# Swap by swap: an antibody against a lipoyl domain-containing protein

The target is a lipoyl domain-containing protein from Bacillales.

Target sequence: MVEVKLPQTTEEPKECVVVLWYKAEGDWVEQHDVLVEMQVEKATFEIEAPVSGVLQRIFVKRAETASVGDTLATIDPAARPPRP

Starting antibody Fv, with heavy (H:) and light (L:) chains each numbered sequentially: VH: EVQLVESGAEVKKPGASVKVSCKASGYNFKRHLMHWVRQAPGQRLEWMGWINALSGFAKYSQKFQDRVTITRDTSASTAYMELSSLRSEDTAIYYCARLKESDSHNPGSRKYLPLAYWGQGTLVTVSS VL: QSALTQPASVSGSPGQSITISCTGTSSDIGGYNGVSWFQQHPGKAPKLMLYDVSKRASGVSSRFSGSKSGNTASLTISGLQAEDEADYYCSSEGEDFGFVFGGGTKLTVL

All structures and binding changes here are computed predictions, not measurements.

## H:P107G and L:F97V

Together, H:P107G and L:F97V are predicted to impair binding severely. H:Pro107 in CDR-H3 rests against the target's Lys23 and Ala24, while L:Phe97 in CDR-L3 covers its Val17, Arg62 and Ala63. The mutant has no reliable docked position. Glycine may loosen the loop and valine may leave a gap, but their effects can't be separated.

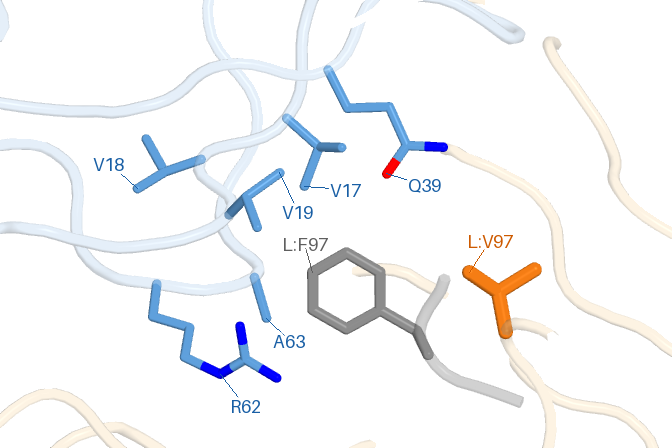
L:F97V laid onto the earlier pose near the target's Val17, Arg62 and Ala63, with the old side chain gray, the new one orange and target residues blue. In every panel, a dashed line is a polar contact in that particular model; the description keeps to bonds found in a majority of the models.

## H:L99M, H:N106V and L:E93Y

With H:L99M, H:N106V and L:E93Y, the modelled grip is far worse, and the pose becomes uncertain. H:Leu99 and H:Asn106 only graze the target, but L:Glu93 forms a salt bridge with its Arg62. Neutral tyrosine cannot replace that charge pairing, making it the likeliest culprit.

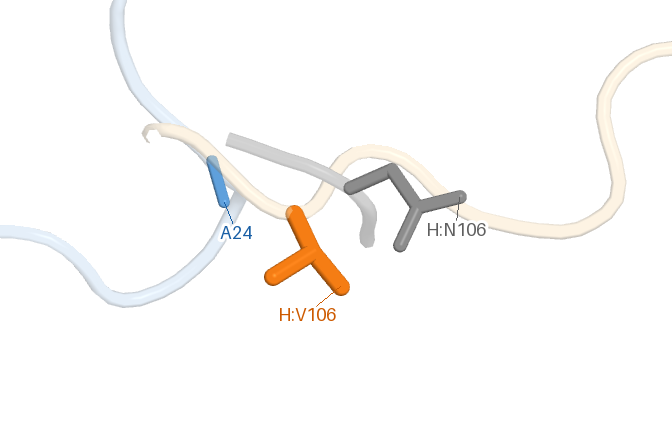
H:N106V overlaid on the earlier pose beside the target's Ala24.

## H:F57E, H:E101N and H:S104P

Swap in H:F57E, H:E101N and H:S104P, and the predicted result is a much weaker binder with no settled pose. H:Phe57 in CDR-H2 leans on the target's Glu41, which could repel an incoming glutamate. Proline may also distort CDR-H3 where H:Ser104 meets the target's Lys61. H:Glu101 has no lasting contact to lose.

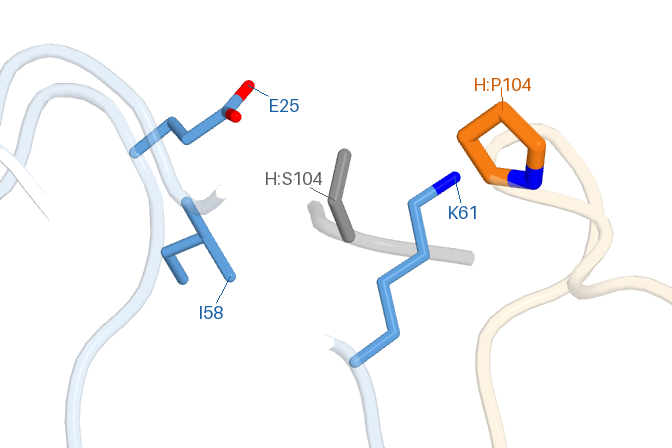
H:S104P overlaid on the earlier pose near the target's Glu25, Ile58 and Lys61.

## H:S102F and H:N106D

After H:S102F and H:N106D, expected affinity drops sharply, and the antibody cannot be placed with confidence. H:Ser102 sits against the target's Lys61 and Arg62, its backbone hydrogen-bonding to Lys61. Phenylalanine may be too bulky there, though the new charge at H:106, by the target's Ala24, could also contribute.

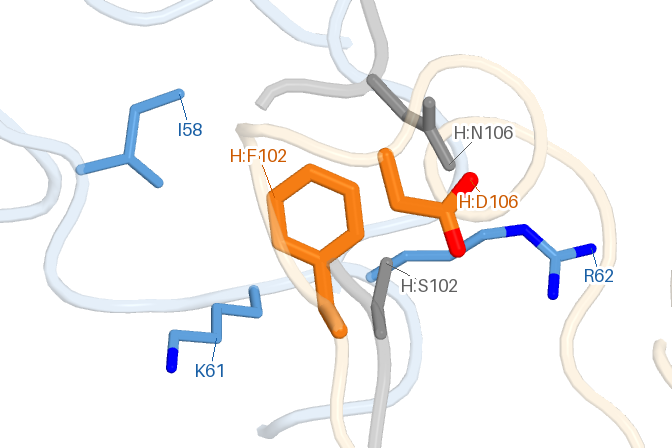
H:S102F and H:N106D with the target's Ile58, Lys61 and Arg62.

## H:R31Y, H:L33F and H:P107E

Computationally, the mutant carrying H:R31Y, H:L33F and H:P107E compares very unfavorably with the working design, still the starting antibody. H:Arg31 in CDR-H1 lies against the target's Glu64 and hydrogen-bonds with its Thr65, while H:Leu33 brushes its Val17 and Ala63. No dependable pose emerges. Lost positive charge, added bulk or a more flexible CDR-H3 could each be responsible.

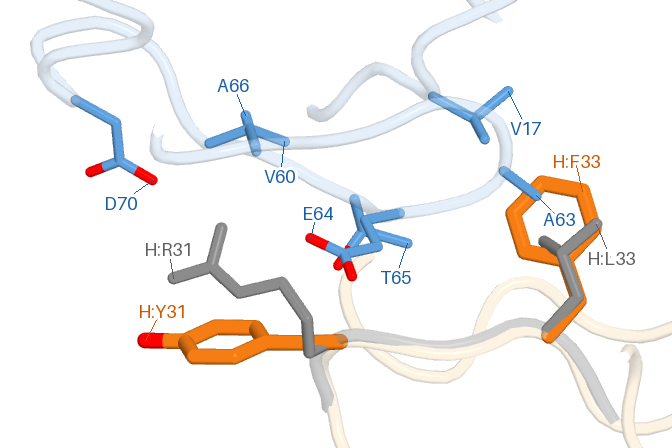
H:R31Y and H:L33F overlaid on the earlier pose near the target's Val17, Ala63, Glu64 and Thr65.

## H:S102G and L:F97Y

Introducing H:S102G and L:F97Y badly impairs predicted binding and leaves the docking unresolved. Glycine removes the small side chain that meets the target's Lys61 and Arg62. Tyrosine keeps the ring at L:97 but adds a hydroxyl, which may be unwelcome near the target's nonpolar Val17 and Ala63.

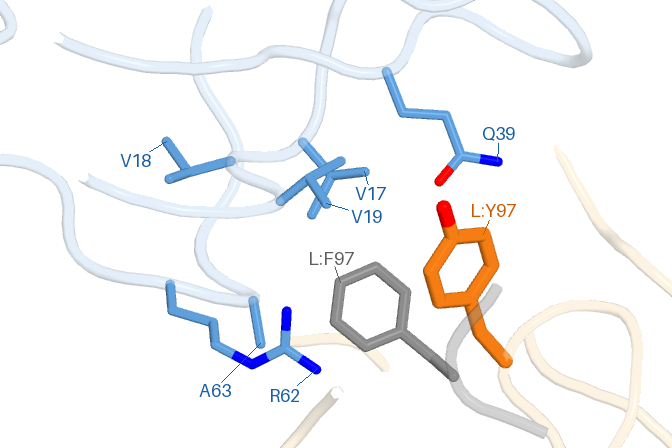
L:F97Y overlaid on the earlier pose near the target's Val17, Arg62 and Ala63.

## H:R31K and H:S109E

With H:R31K and H:S109E, the antibody is predicted to grip the target better. Where arginine simply lay against the target's Glu64, H:Lys31 forms a salt bridge, and it keeps the backbone-to-backbone hydrogen bond with Thr65. H:Glu109 merely skims the target's Leu20, whereas serine also brushed Trp21.

The charge pair plausibly explains the gain, which comes despite H:His32 losing its packing on the target's Glu64 and H:Ser102 its bond to Lys61. Both swaps enter the working design.

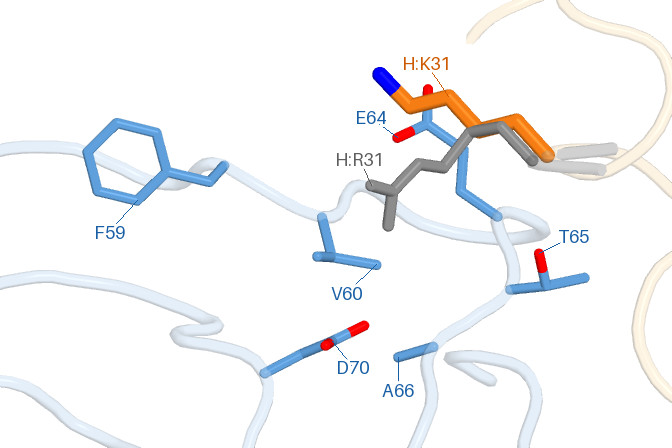
H:R31K with the target's Glu64, Thr65 and Ala66.

## H:K111D and H:L113D

Swap in H:K111D and H:L113D, and the antibody is expected to end up far weaker, without a trustworthy pose. Both CDR-H3 positions meet the target's Arg62, H:Lys111 through a backbone hydrogen bond and H:Leu113 through packing. Acids might seem natural partners for arginine, but losing leucine's nonpolar surface may cost more than any attraction repays.

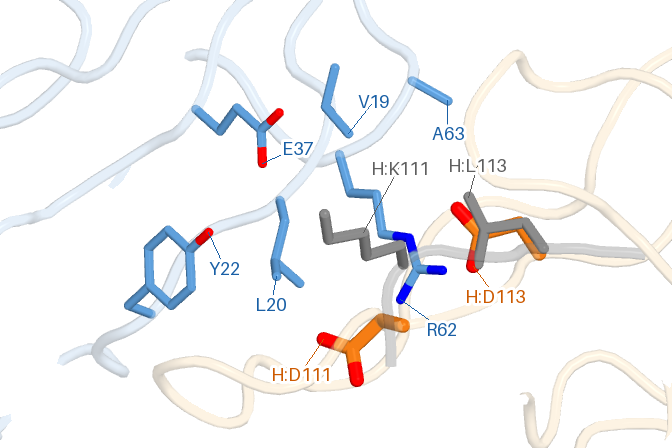
H:K111D and H:L113D overlaid on the earlier pose near the target's Val19, Glu37 and Arg62.

## H:K31L, H:F57H and H:G108N

After H:K31L, H:F57H and H:G108N, the prediction is a steep loss in affinity and no clear binding position. Leucine cannot make the salt bridge to the target's Glu64. Histidine shrinks the ring lying on its Glu41 and Lys42, and asparagine may constrain the loop where glycine brushes its Trp21. Any of the three could matter.

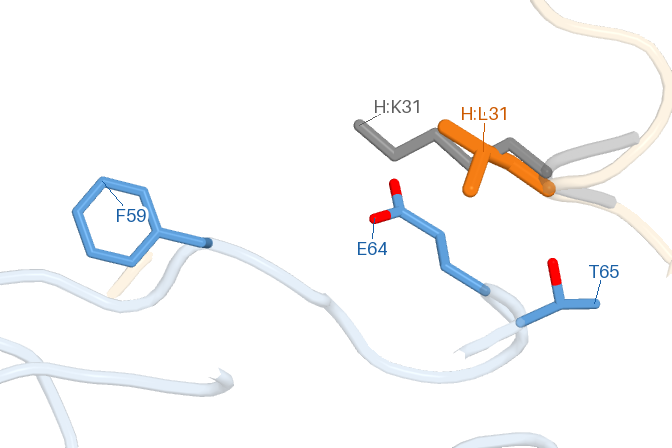
H:K31L overlaid on the earlier pose near the target's Phe59, Glu64 and Thr65.

## H:F57Y, H:K111Q and H:Y112P

Computationally, the mutant with H:F57Y, H:K111Q and H:Y112P binds more favorably than the working design. H:Tyr57 stays on the target's Glu41, though no longer on Lys42. H:Gln111 preserves the backbone hydrogen bond to the target's Arg62, while H:Pro112 gives up tyrosine's bond to that residue. H:Arg110 also comes close to the similarly charged Arg62.

These contacts don't explain the gain. Removing a positive charge near Arg62 or stiffening the loop might help. All three swaps carry forward.

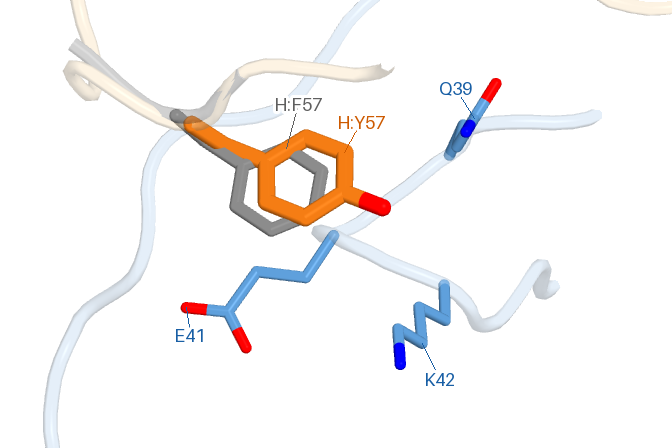
H:F57Y with the target's Gln39, Glu41 and Lys42.

## H:Y57D and H:S102L

Swapped into the working design, H:Y57D and H:S102L impair predicted binding. H:Asp57 replaces an aromatic contact with a negative charge close to the target's Glu41. H:Leu102 meets the target's Lys61 as serine does, and H:Arg110 gains packing on its Val19 and Arg62. Repulsion at H:57 is the likeliest explanation, consistent with the earlier glutamate mutant.

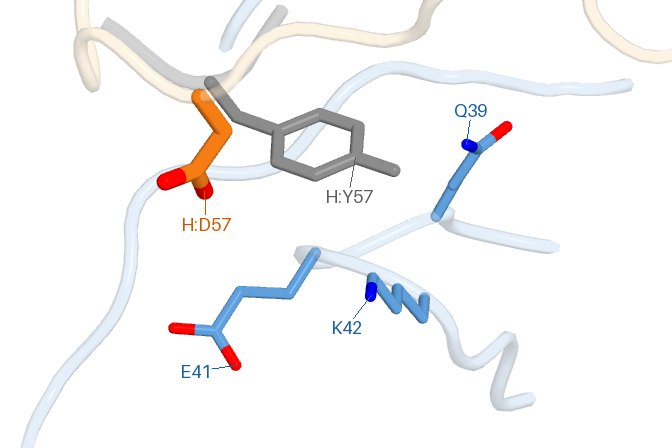
H:Y57D with the target's Gln39, Glu41 and Lys42.

## H:H32S and H:S102D

With H:H32S and H:S102D, the computed grip is far worse. H:Ser32 still grazes the target's Ala63 and Thr65 but loses histidine's light touch on Glu64. H:Asp102 stays against the target's Lys61 and adds a backbone hydrogen bond, without forming a salt bridge. H:Pro107 picks up the target's Tyr22. Such modest contact changes don't account for so large a drop.

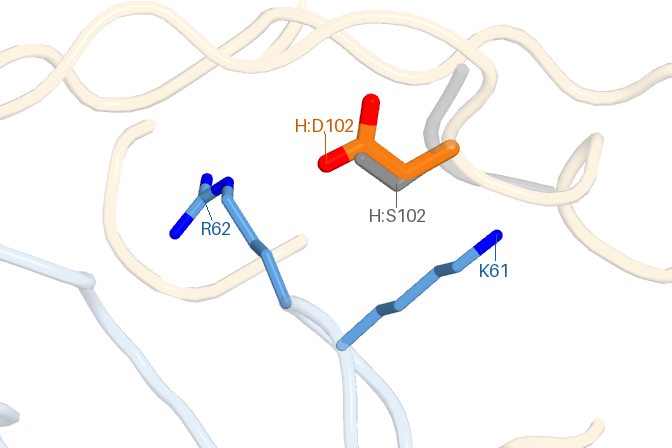
H:S102D with the target's Lys61 and Arg62.

## H:H105P and H:N106I

Swap in H:H105P and H:N106I, and a stronger binder is predicted. Histidine rested on the target's Ala24 and Ile58, whereas H:Pro105 sits against Trp21 and Ile58. H:Ile106 just brushes Trp21, as asparagine did, and H:Arg110 gains packing on the target's Arg62.

Proline's nonpolar ring suits tryptophan and isoleucine, and it may also steady the loop, though the two swaps can't be credited separately. Both join the working design.

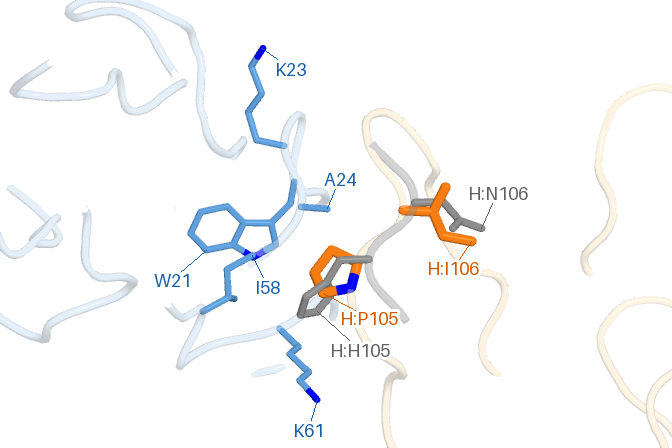
H:H105P and H:N106I with the target's Trp21, Ala24 and Ile58.

## H:G108S, H:R110W and L:F97W

After H:G108S, H:R110W and L:F97W, predicted affinity falls heavily, and no convincing pose remains. H:Gly108 makes a backbone-to-backbone hydrogen bond with the target's Trp21. H:Arg110 lies across its Val19, Leu20 and Arg62 and forms a salt bridge with Glu37, which tryptophan cannot do. The larger ring at L:97 may also crowd the target's Val17 and Ala63.

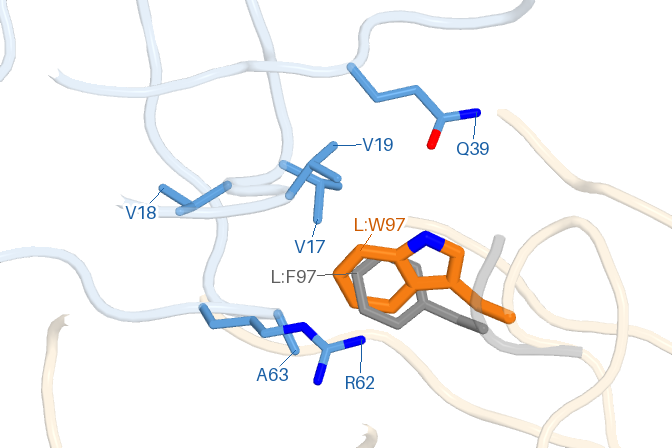
L:F97W with the target's Val17, Arg62 and Ala63.

## H:H32L and H:P114T

Computationally, the mutant carrying H:H32L and H:P114T binds comparably to the working design. H:Leu32 adds the target's Glu64 to histidine's faint contacts with Ala63 and Thr65, while H:114 makes no steady contact either way.

Elsewhere, H:Lys31, H:Ser102 and H:Gln111 gain hydrogen bonds, but H:Gly108 loses its bond to the target's Trp21, and H:Ser55 and H:Pro107 lose some packing. These changes may cancel out, and neither swap is kept.

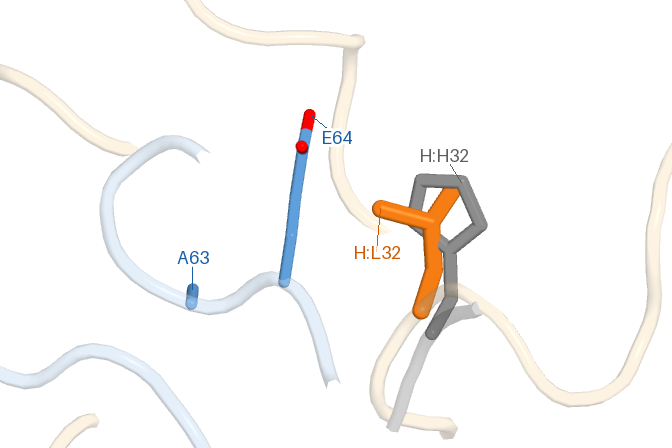
H:H32L with the target's Ala63 and Glu64.

## H:E101P and L:E95D

Adding H:E101P and L:E95D leaves predicted binding about the same. Neither original glutamate holds a steady contact, and neither does H:Pro101. L:Asp95 only skims the target's Arg62, while H:Arg110 loses its packing there. These positions appear peripheral, and the working design stands.

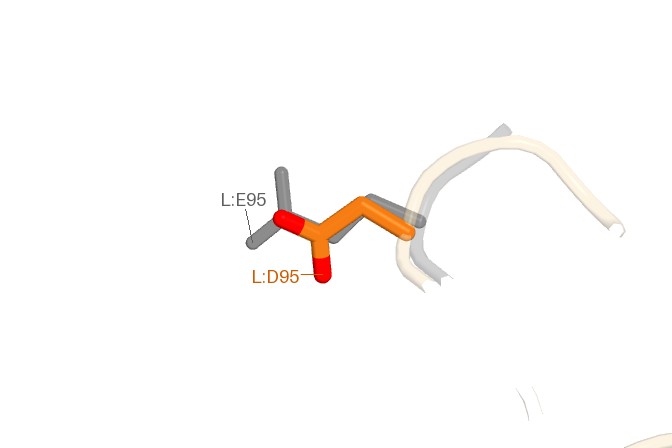
L:E95D, with no target residue close enough to be drawn.

## The final design

The best design overall carries H:R31K, H:F57Y, H:H105P, H:N106I, H:S109E, H:K111Q and H:Y112P, with the light chain unchanged. It is predicted to bind far better than the starting antibody, although confidence in its interface is only moderate.

Final sequence: VH: EVQLVESGAEVKKPGASVKVSCKASGYNFKKHLMHWVRQAPGQRLEWMGWINALSGYAKYSQKFQDRVTITRDTSASTAYMELSSLRSEDTAIYYCARLKESDSPIPGERQPLPLAYWGQGTLVTVSS VL: QSALTQPASVSGSPGQSITISCTGTSSDIGGYNGVSWFQQHPGKAPKLMLYDVSKRASGVSSRFSGSKSGNTASLTISGLQAEDEADYYCSSEGEDFGFVFGGGTKLTVL

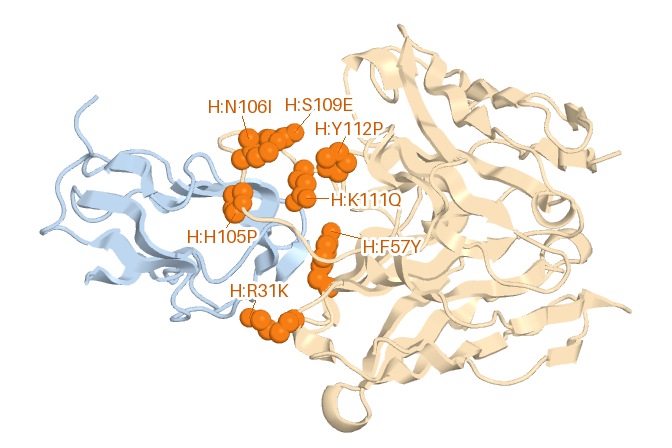
The final complex, with the target pale blue, the binder pale orange and side chains that differ from the start as orange spheres.

## What this target wants from a binder

Because the swaps came in groups, preferences at single positions are inferences.

Along the target's strand at Glu64 and Thr65, the predictions favor backbone hydrogen bonds from H:Lys30 and H:Lys31, with H:Asn52 and H:Leu54 packing alongside. A positive side chain seems to suit H:31, although its salt bridge to Glu64 is absent from the final model. Next to the target's Glu41, they favor phenylalanine or tyrosine at H:57.

Around the target's Arg62, they favor an acid at L:93, a nonpolar leucine at H:113 and a backbone hydrogen bond from H:111, where neutral glutamine serves. Phenylalanine appears to fit best at L:97, since valine, tyrosine and tryptophan all belong to mutants with large predicted losses.

Across the target's Trp21, Lys23, Ala24 and Ile58, the favored CDR-H3 has prolines at H:105 and H:107 and glycine at H:108. It also keeps H:Arg110 paired with the target's Glu37, and H:Ser102 against its Lys61.

The predictions argue against acids at H:57, against replacing H:Ser102 or L:Phe97, and against giving up the salt bridges of L:Glu93 and H:Arg110. Nor do they favor adding aspartate at H:102, H:111 or H:113 simply because a positive target residue is nearby.